# Antibody design against a MerR family regulator

The target is a MerR family transcriptional regulator from Porphyromonadaceae, possibly one domain of it.

Target sequence: MARRLFHRIKEVAHQLGEPVSTIRYWESVFPQISPQTTPKGVRQYTEKDIETFRAIRYLLREKGMTIEGAISQLNIKKTSLELRSDTLCQLRQIRHQLQALREALD

Starting antibody Fv, each chain numbered sequentially: VH: EVQLVQSGAEVKKPGESLKISCKGSGYTFTSHAIGWVRQMPGKGLEWMGIIHPRRSVARYSPSFQGQVTISADKSISTAYLQWSSLKASDTAMYYCARDGSPFFSSGFDIWGQGTMVTVSS VL: DIQMTQSPSTLSASVGDRVTITCRASQSINNRLAWYQQRPGKAPKLLIYKASTLQSGVPSRFSGSGSGTEFTLTISSLQPDDFATYYCQHIDNADPKFTFGQGTKVEIK

A model of the two together, with the target as the first chain:
């Protein structure tokens, strides 16, 4: 299959170029990773999980951050993105309200 | 002043359990990982493992995996190194040491004074 | 796993000498290397991290260089307090692993 919805840990390790033991360790310390499990208890990783692992790898391997530093950086980045998204939604809502008010003043 | 203060010297017999401590002060304990280092008499430094106190998650050197337990109690800013059954070969000096930066790896910048553990019949 | 090998194991020197200690990694470790000093009966003390960054409070006579697999610690003018054992350390912050070299003892001639 050219695209998969779910991956096993061996595939994740292969794509990242990291040992399985390292992937398991990152999962245990990064709260940003919470993979689904099958009814038989087998972990399944989404493409979003893999993207999160890529960000972790970059922060640790390329940027030289500590585990705690990388955790904090990922939280800061998530909070900033969420805040920016909320701001855009609020600005769109304000625009629609102003447009409706302008039309009503006729 | 940033300090790591370790528990006192121990004299034990083979088969006994032991838990030694490392108390951090003068900094935010949960922001820095704590490593444990063994130095056998007349020998070099050996990294045993590290713990991230905020997460209470330890990682071990392969040589020490299953041989010791590393833990932390962040409410009293203390890390622990623990044996369930000591061997004569565990006779050594044990240091705790702090990773120096909460954000970028900078080596072990603060060390405890060491705890001498002697295990003999 | 990455092995760290120091040379020499022991060297004899006099106060005022320039001392160079070498550390070799079995694979490239970029600049992920620290140097420590341990005086007899004392805990180790961090001198240098990231191969060449001097730790705060460490005298400028200490310097580090290298990247990849070959690293050096240099003491430009040996002082009485510098007779000690020196350790290099690979810092793998991601795995994590903190592998020490076997040490280099600097003795008075």
């Amino acid at each position: 299959m050219a695209r998969r919805l779910f991956h096993r840990i061996k595939e994740v390790a292969h794509q990242l170029g990291e040992p399985v033991s390292t992937i398991r360790y990152w999962e245990s310390v990064f709260p940003q990773i919470s993979p689904q499990t099958t009814p038989k208890g087998v972990r399944q990783y989404t493409e979003k999980d893999i993207e999160t692992f890529r960000a972790i790898r970059y922060l640790l391997r390329e940027k030289g951050m500590t585990i705690e530093g990388a955790i904090s950086q990922l939280n800061i980045k998530k909070t900033s993105l969420e805040l920016r998204s909320d701001t855009l939604c609020q600005l769109r809502q304000i625009r629609h309200q102003l447009q409706a008010l302008r039309e009503a003043l006729d | 002043e940033v300090q790591l203060v370790q528990s006192g010297a121990e004299v034990k017999k083979p088969g006994e359990s032991l838990k030694i401590s490392c108390k951090g002060s003068g900094y935010t304990f949960t922001s820095h990982a704590i490593g444990w280092v063994r130095q056998m008499p007349g020998k070099g430094l050996e990294w045993m493992g590290i713990i991230h106190p905020r997460r209470s998650v330890a990682r071990y050197s392969p040589s020490f995996q299953g041989q010791v337990t590393i833990s932390a109690d962040k409410s009293i800013s203390t890390a622990y190194l623990q044996w369930s059954s000591l061997k004569a070969s565990d006779t050594a000096m044990y240091y705790c040491a702090r990773d120096g930066s909460p954000f970028f790896s900078s080596g072990f910048d603060i060390w405890g004074q060491g705890t001498m553990v002697t295990v003999s019949s | 796993d990455i092995q760290m090998t120091q040379s020499p194991s022991t060297l004899s020197a006099s106060v005022g000498d320039r001392v160079t200690i070498t550390c070799r990694a079995s694979q490239s470790i970029n600049n992920r290397l620290a140097w420590y000093q341990q005086r007899p009966g004392k805990a180790p003390k961090l001198l240098i991290y990231k191969a060449s960054t001097l730790q705060s409070g460490v005298p400028s006579r200490f310097s580090g260089s290298g990247s990849g697999t070959e690293f050096t610690l240099t003491i430009s003018s040996l002082q009485p307090d510098d007779f000690a054992t020196y350790y290099c350390q690979h810092i793998d912050n991601a795995d994590p692993k903190f592998t020490f070299g076997q040490g280099t003892k600097v003795e008075i001639k």

All structures here are computed, and every verdict on binding is a prediction drawn from them, not a measurement.

## Around CDR-H2

Problem: Is the variant with heavy R55P (CDR-H2) and light R32S (CDR-L1) predicted to bind more weakly than the starting design, or more strongly?

Solution: Probably neither. Heavy Arg55 pairs with target Glu68 and rests against Ile71; proline meets target Val29 instead. Light Arg32 only grazes the target, and serine makes no lasting contact. Heavy Ala33 and His52 gain hydrogen bonds to target Glu68, perhaps offsetting its lost salt bridges.

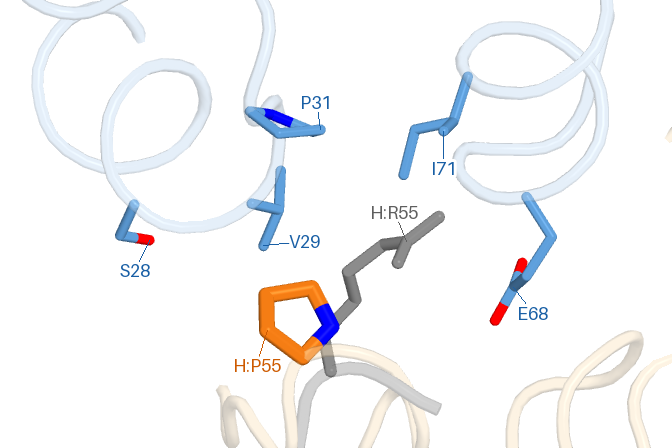
Heavy R55P near target Val29, Glu68 and Ile71, with the old side chain gray, the new orange and the target blue. In every panel, a dashed line is a polar contact in that particular model; the discussion ignores those that don't recur across predictions.

Problem: Would heavy R59E (CDR-H2) with heavy S105A (CDR-H3) strengthen the modelled grip?

Solution: No, the predicted grip is far weaker, with no reliable pose. Heavy Arg59 normally lies against target Tyr25 and hydrogen-bonds to Ser21's backbone, while heavy Ser105 bonds backbone to backbone with target Gly64. Charge reversal is a plausible culprit, though neither replacement is isolated.

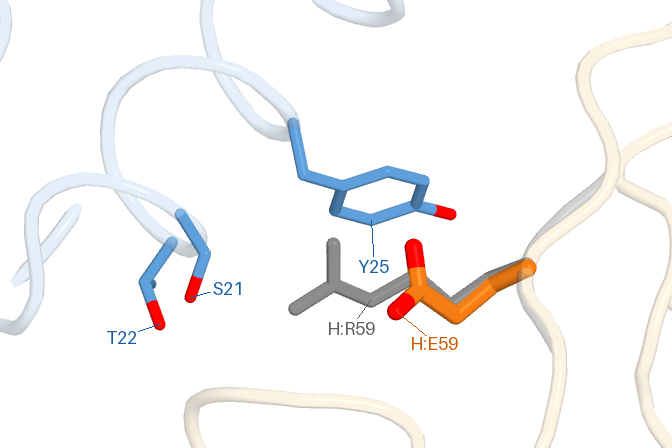
Heavy R59E overlaid on the earlier pose, near target Ser21, Thr22 and Tyr25.

Problem: Is heavy P102S, in CDR-H3, predicted to be affinity-enhancing, affinity-reducing or neutral?

Solution: Neutral, by prediction. Serine keeps proline's hydrogen bonds to target Thr66 and Gly69. Both use the binder's backbone, which may make the side chain unimportant. The starting design stays.

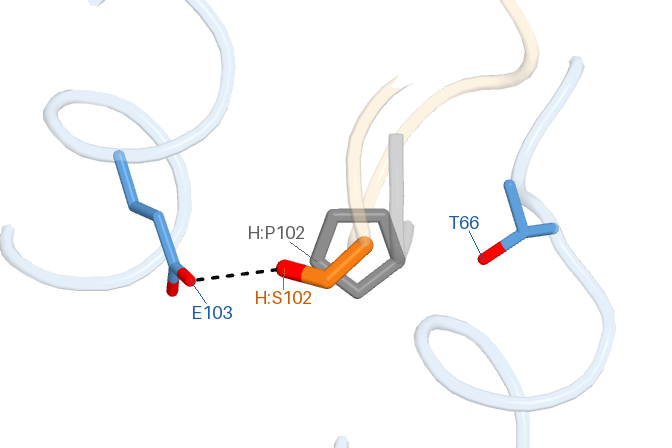
Heavy P102S near target Thr66 and Glu103.

Problem: Is the variant with heavy R55K and light P96A (CDR-L3) expected to be a stronger binder?

Solution: Yes, it is predicted to be stronger and becomes the working design. Heavy Lys55 leaves target Glu68 and Ile71 to lie against Val29 and hydrogen-bond to Ser28's backbone. Light Ala96 keeps proline's contact with target Tyr25. Heavy His52 gains contacts with target Tyr25, Val29 and Glu68, while heavy Arg54 loses its salt bridge and CDR-H3 its bonds to target Thr66. Closer seating of His52 may explain the gain, but neither replacement can claim it alone.

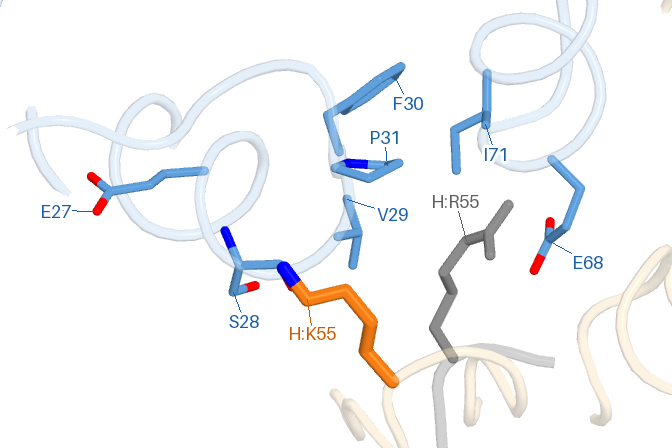
Heavy R55K near target Ser28, Val29, Glu68 and Ile71.

Problem: Is heavy R59Y computed to be worse at binding than the working design?

Solution: Yes, far worse in the prediction. Both side chains lie against target Tyr25, so the contacts do not explain the drop. Since the glutamate variant also fares badly, this position may need arginine's positive charge or flexible reach.

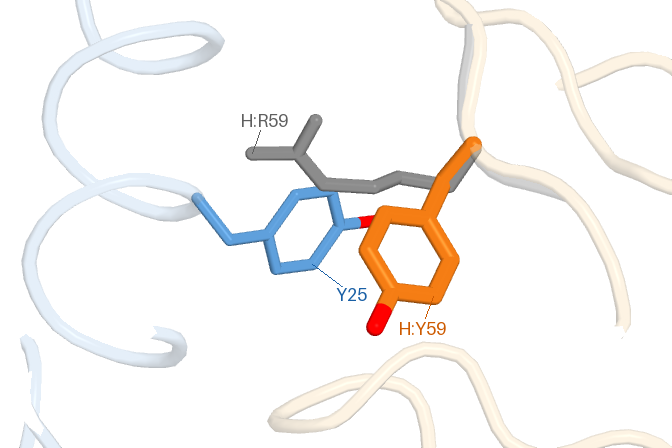
Heavy R59Y beside target Tyr25.

Problem: Is heavy R54E, in CDR-H2, an upgrade or a downgrade?

Solution: Neither; a sideways move is predicted. Heavy Arg54 has no lasting target contact in the working design, and glutamate makes none either, which probably explains why reversing the charge is tolerated.

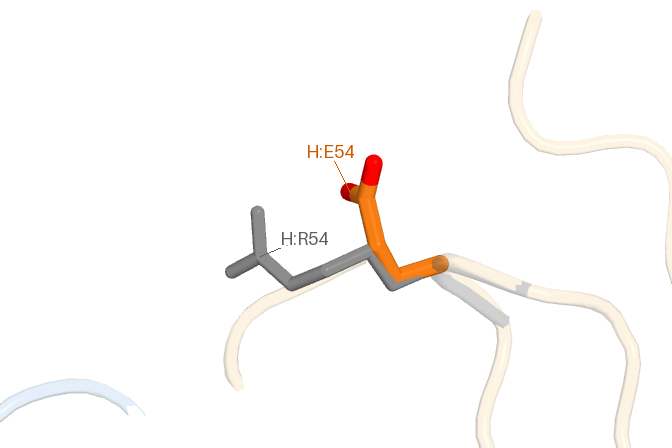
Heavy R54E, with no target residue close enough to draw.

Problem: Would heavy H32N (CDR-H1) with heavy H52K (CDR-H2) be expected to bind more weakly or more strongly?

Solution: Far more weakly, the prediction says, and no trustworthy pose emerges. Heavy His32 only brushes target Glu68. Heavy His52, however, hydrogen-bonds to target Tyr25 and Glu68 and nestles against Tyr25, Val29 and Ile67. Lysine lacks that compact ring, making it the likelier, though unproven, cause.

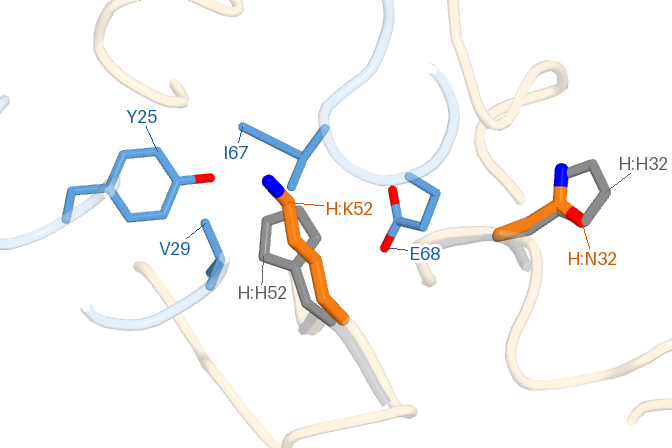
Heavy H52K and H32N overlaid on the earlier pose, near target Tyr25, Val29, Ile67 and Glu68.

## Around CDR-H3 and CDR-L3

Problem: Would heavy S105A with light A96I tighten the antibody's predicted hold?

Solution: No, the modelled hold weakens. Heavy Ala105 preserves the backbone bond to target Gly64, and light Ile96 reaches target Ile67 as well as Tyr25. But heavy His52 loses its recently gained contacts, and the starting design's bonds to target Thr66 and Glu68 return. Extra bulk at light 96 may unseat it, though the lost serine hydroxyl could also matter.

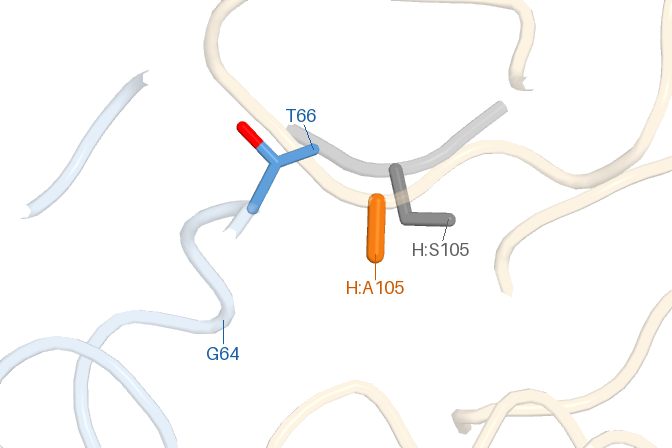
Heavy S105A near target Gly64 and Thr66.

Problem: Do heavy F103I (CDR-H3) and light D95Y (CDR-L3) together enhance computed affinity, reduce it or leave it unchanged?

Solution: Predicted affinity is about unchanged. Heavy Ile103 keeps phenylalanine's contact with target Met65 and adds a backbone bond to Thr66. Light Asp95 bonds to target Thr22 and pairs with Arg61, but sits near the like-charged Glu18. Tyrosine lies against all three and hydrogen-bonds to Glu18 and Arg61. Relieved repulsion may balance the lost salt bridge.

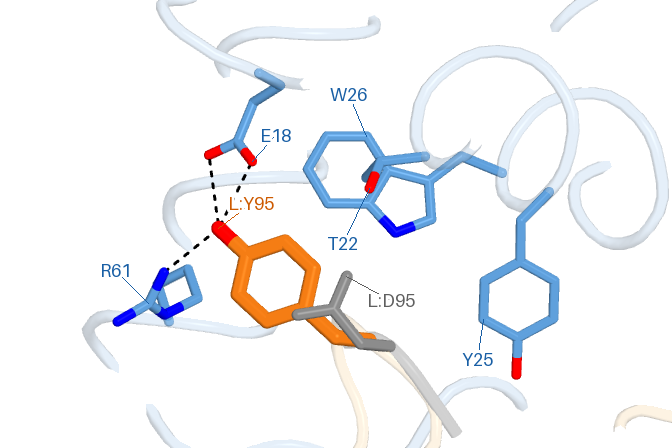
Light D95Y among target Glu18, Thr22 and Arg61.

Problem: Is heavy A33R (CDR-H1) with light A96L expected to make a stronger binder?

Solution: No, a far weaker one is predicted. Heavy 33 trades its backbone bond to target Glu68 for contact with Thr66. Light Leu96 still meets target Tyr25, but the pose shifts and heavy His52 loses hold of target Tyr25 and Val29. Either larger side chain could be crowding the interface.

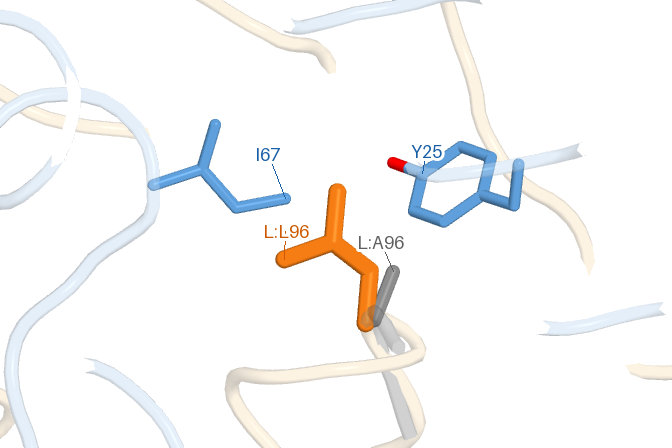
Light A96L near target Tyr25 and Ile67.

Problem: Is the variant with heavy K55M and heavy F103I predicted to be worse at binding?

Solution: No, it is computed to be comparable. Heavy Met55 drops the bond to target Ser28 but touches Ile71 as well as Val29. Heavy Ile103 gains a backbone bond to target Thr66, while heavy Phe104 takes over its contact with Met65. These exchanges apparently even out.

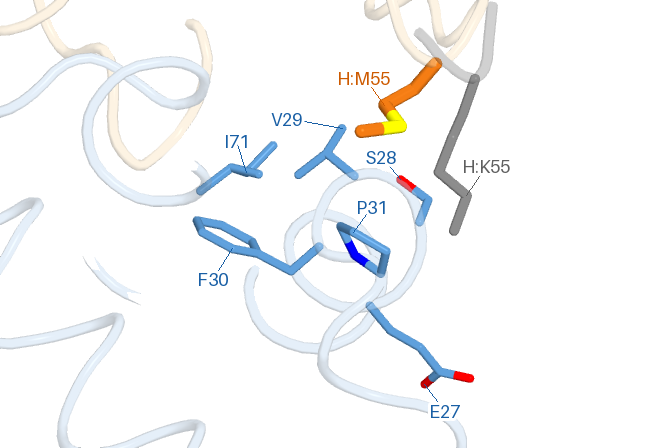
Heavy K55M near target Ser28, Val29 and Ile71.

Problem: Are light A94Q and D95N, both in CDR-L3, an upgrade or a downgrade?

Solution: A large predicted downgrade, with no dependable pose. Light Ala94 ordinarily tucks against target Leu60 and Arg61, its backbone bonded to Trp26. Asparagine removes light Asp95's charge, but so does the tolerated tyrosine, so suspicion falls more on glutamine overfilling alanine's space.

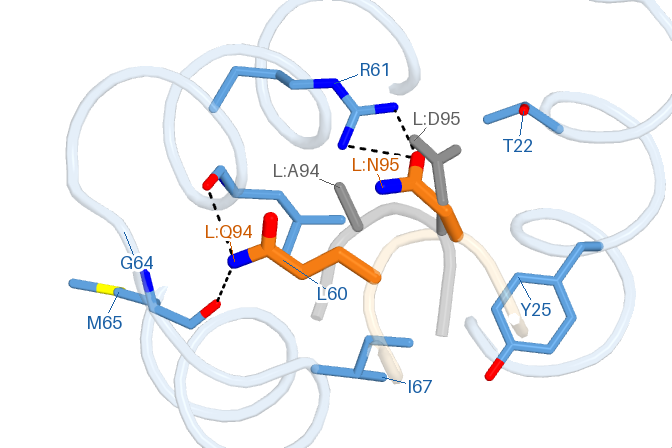
Light A94Q and D95N near target Thr22, Tyr25, Leu60 and Arg61.

## CDR-H1 and CDR-H3

Problem: Is the heavy H32P variant predicted to bind more weakly or more strongly than the working design?

Solution: Probably about equally. Proline gives up histidine's glancing contact with target Glu68, which also exchanges its bond with heavy His52 for a salt bridge with heavy Arg54. Heavy 32 seems peripheral.

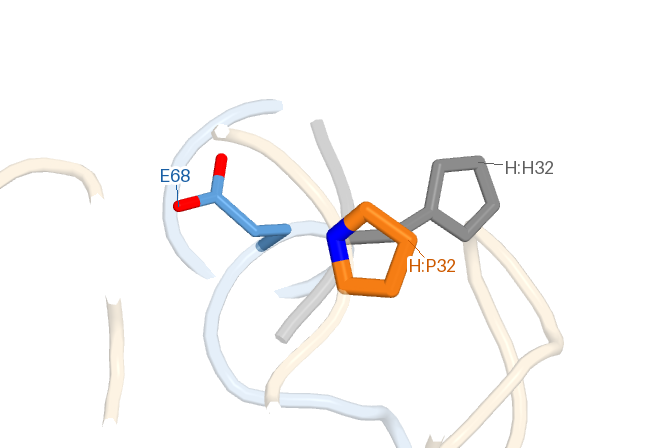
Heavy H32P near target Glu68.

Problem: Would heavy F104Y, in CDR-H3, strengthen the modelled grip?

Solution: Yes, predicted binding strengthens, and this becomes the working design. Either ring only skims target Lys63, Gly64 and Met65. Tyrosine also grazes target Thr66, to which heavy Pro102 regains its backbone bond. The hydroxyl may suit this polar edge, but such faint contacts explain little.

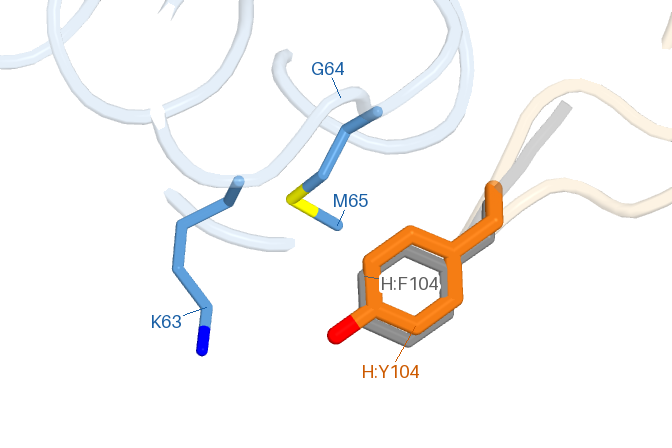
Heavy F104Y beside target Lys63, Gly64 and Met65.

Problem: Are heavy D99L and P102S, both in CDR-H3, together expected to be affinity-enhancing, affinity-reducing or neutral?

Solution: Affinity-enhancing, by prediction, and both are kept. Heavy Leu99 rests against target Thr66, which aspartate hardly reaches, while heavy Ser102 loses proline's bonds to target Thr66 and Gly69. Light Arg32 and Asn93 gain bonds to the target backbone at Glu62, Gly64 and Met65; heavy Ala33 and Lys55 lose theirs. Since P102S alone is neutral in the starting design, leucine's nonpolar contact may drive the gain, though the two could cooperate.

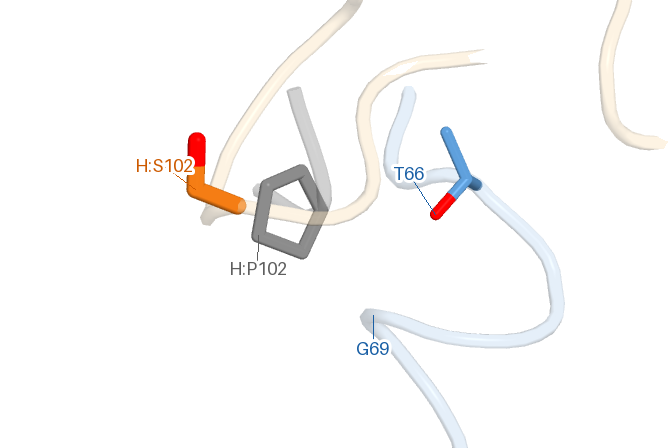
Heavy P102S near target Thr66 and Gly69.

## The whole interface

The best design carries heavy R55K, D99L, P102S and F104Y with light P96A. It is predicted to bind far better than the start, with a confidently modelled interface.

Final sequence: VH: EVQLVQSGAEVKKPGESLKISCKGSGYTFTSHAIGWVRQMPGKGLEWMGIIHPRKSVARYSPSFQGQVTISADKSISTAYLQWSSLKASDTAMYYCARLGSSFYSSGFDIWGQGTMVTVSS VL: DIQMTQSPSTLSASVGDRVTITCRASQSINNRLAWYQQRPGKAPKLLIYKASTLQSGVPSRFSGSGSGTEFTLTISSLQPDDFATYYCQHIDNADAKFTFGQGTKVEIK

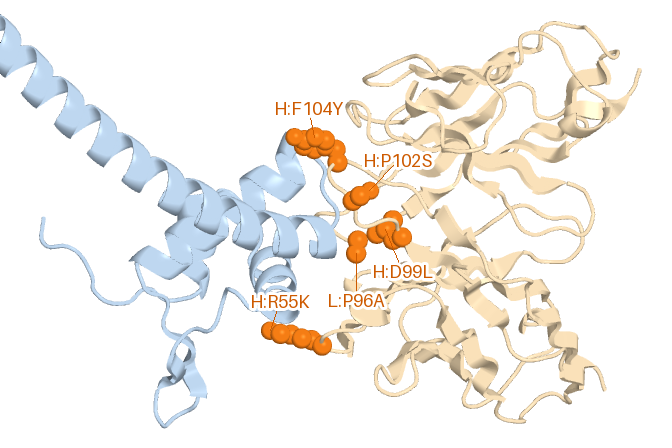
The final complex, with the target pale blue, the binder pale orange and the changed side chains as orange spheres.

The predictions favor surrounding target Tyr25 with histidine at heavy 52, arginine at heavy 59 and a small residue at light 96, the histidine also reaching target Val29, Ile67 and Glu68. They favor alanine at light 94 against target Leu60 and Arg61, beside a light 95 that can hydrogen-bond or pair with Arg61.

Along target Glu62 to Thr66, they favor backbone hydrogen bonds from heavy Ser105 and light Arg32 and Asn93, with leucine at heavy 99 and tyrosine at heavy 104. Heavy 32, 54, 55, 102 and 103 appear more forgiving. The predictions disfavor replacing heavy Arg59 and, less certainly because those replacements come in pairs, replacing heavy His52 or adding bulk at heavy 33, light 94 or light 96.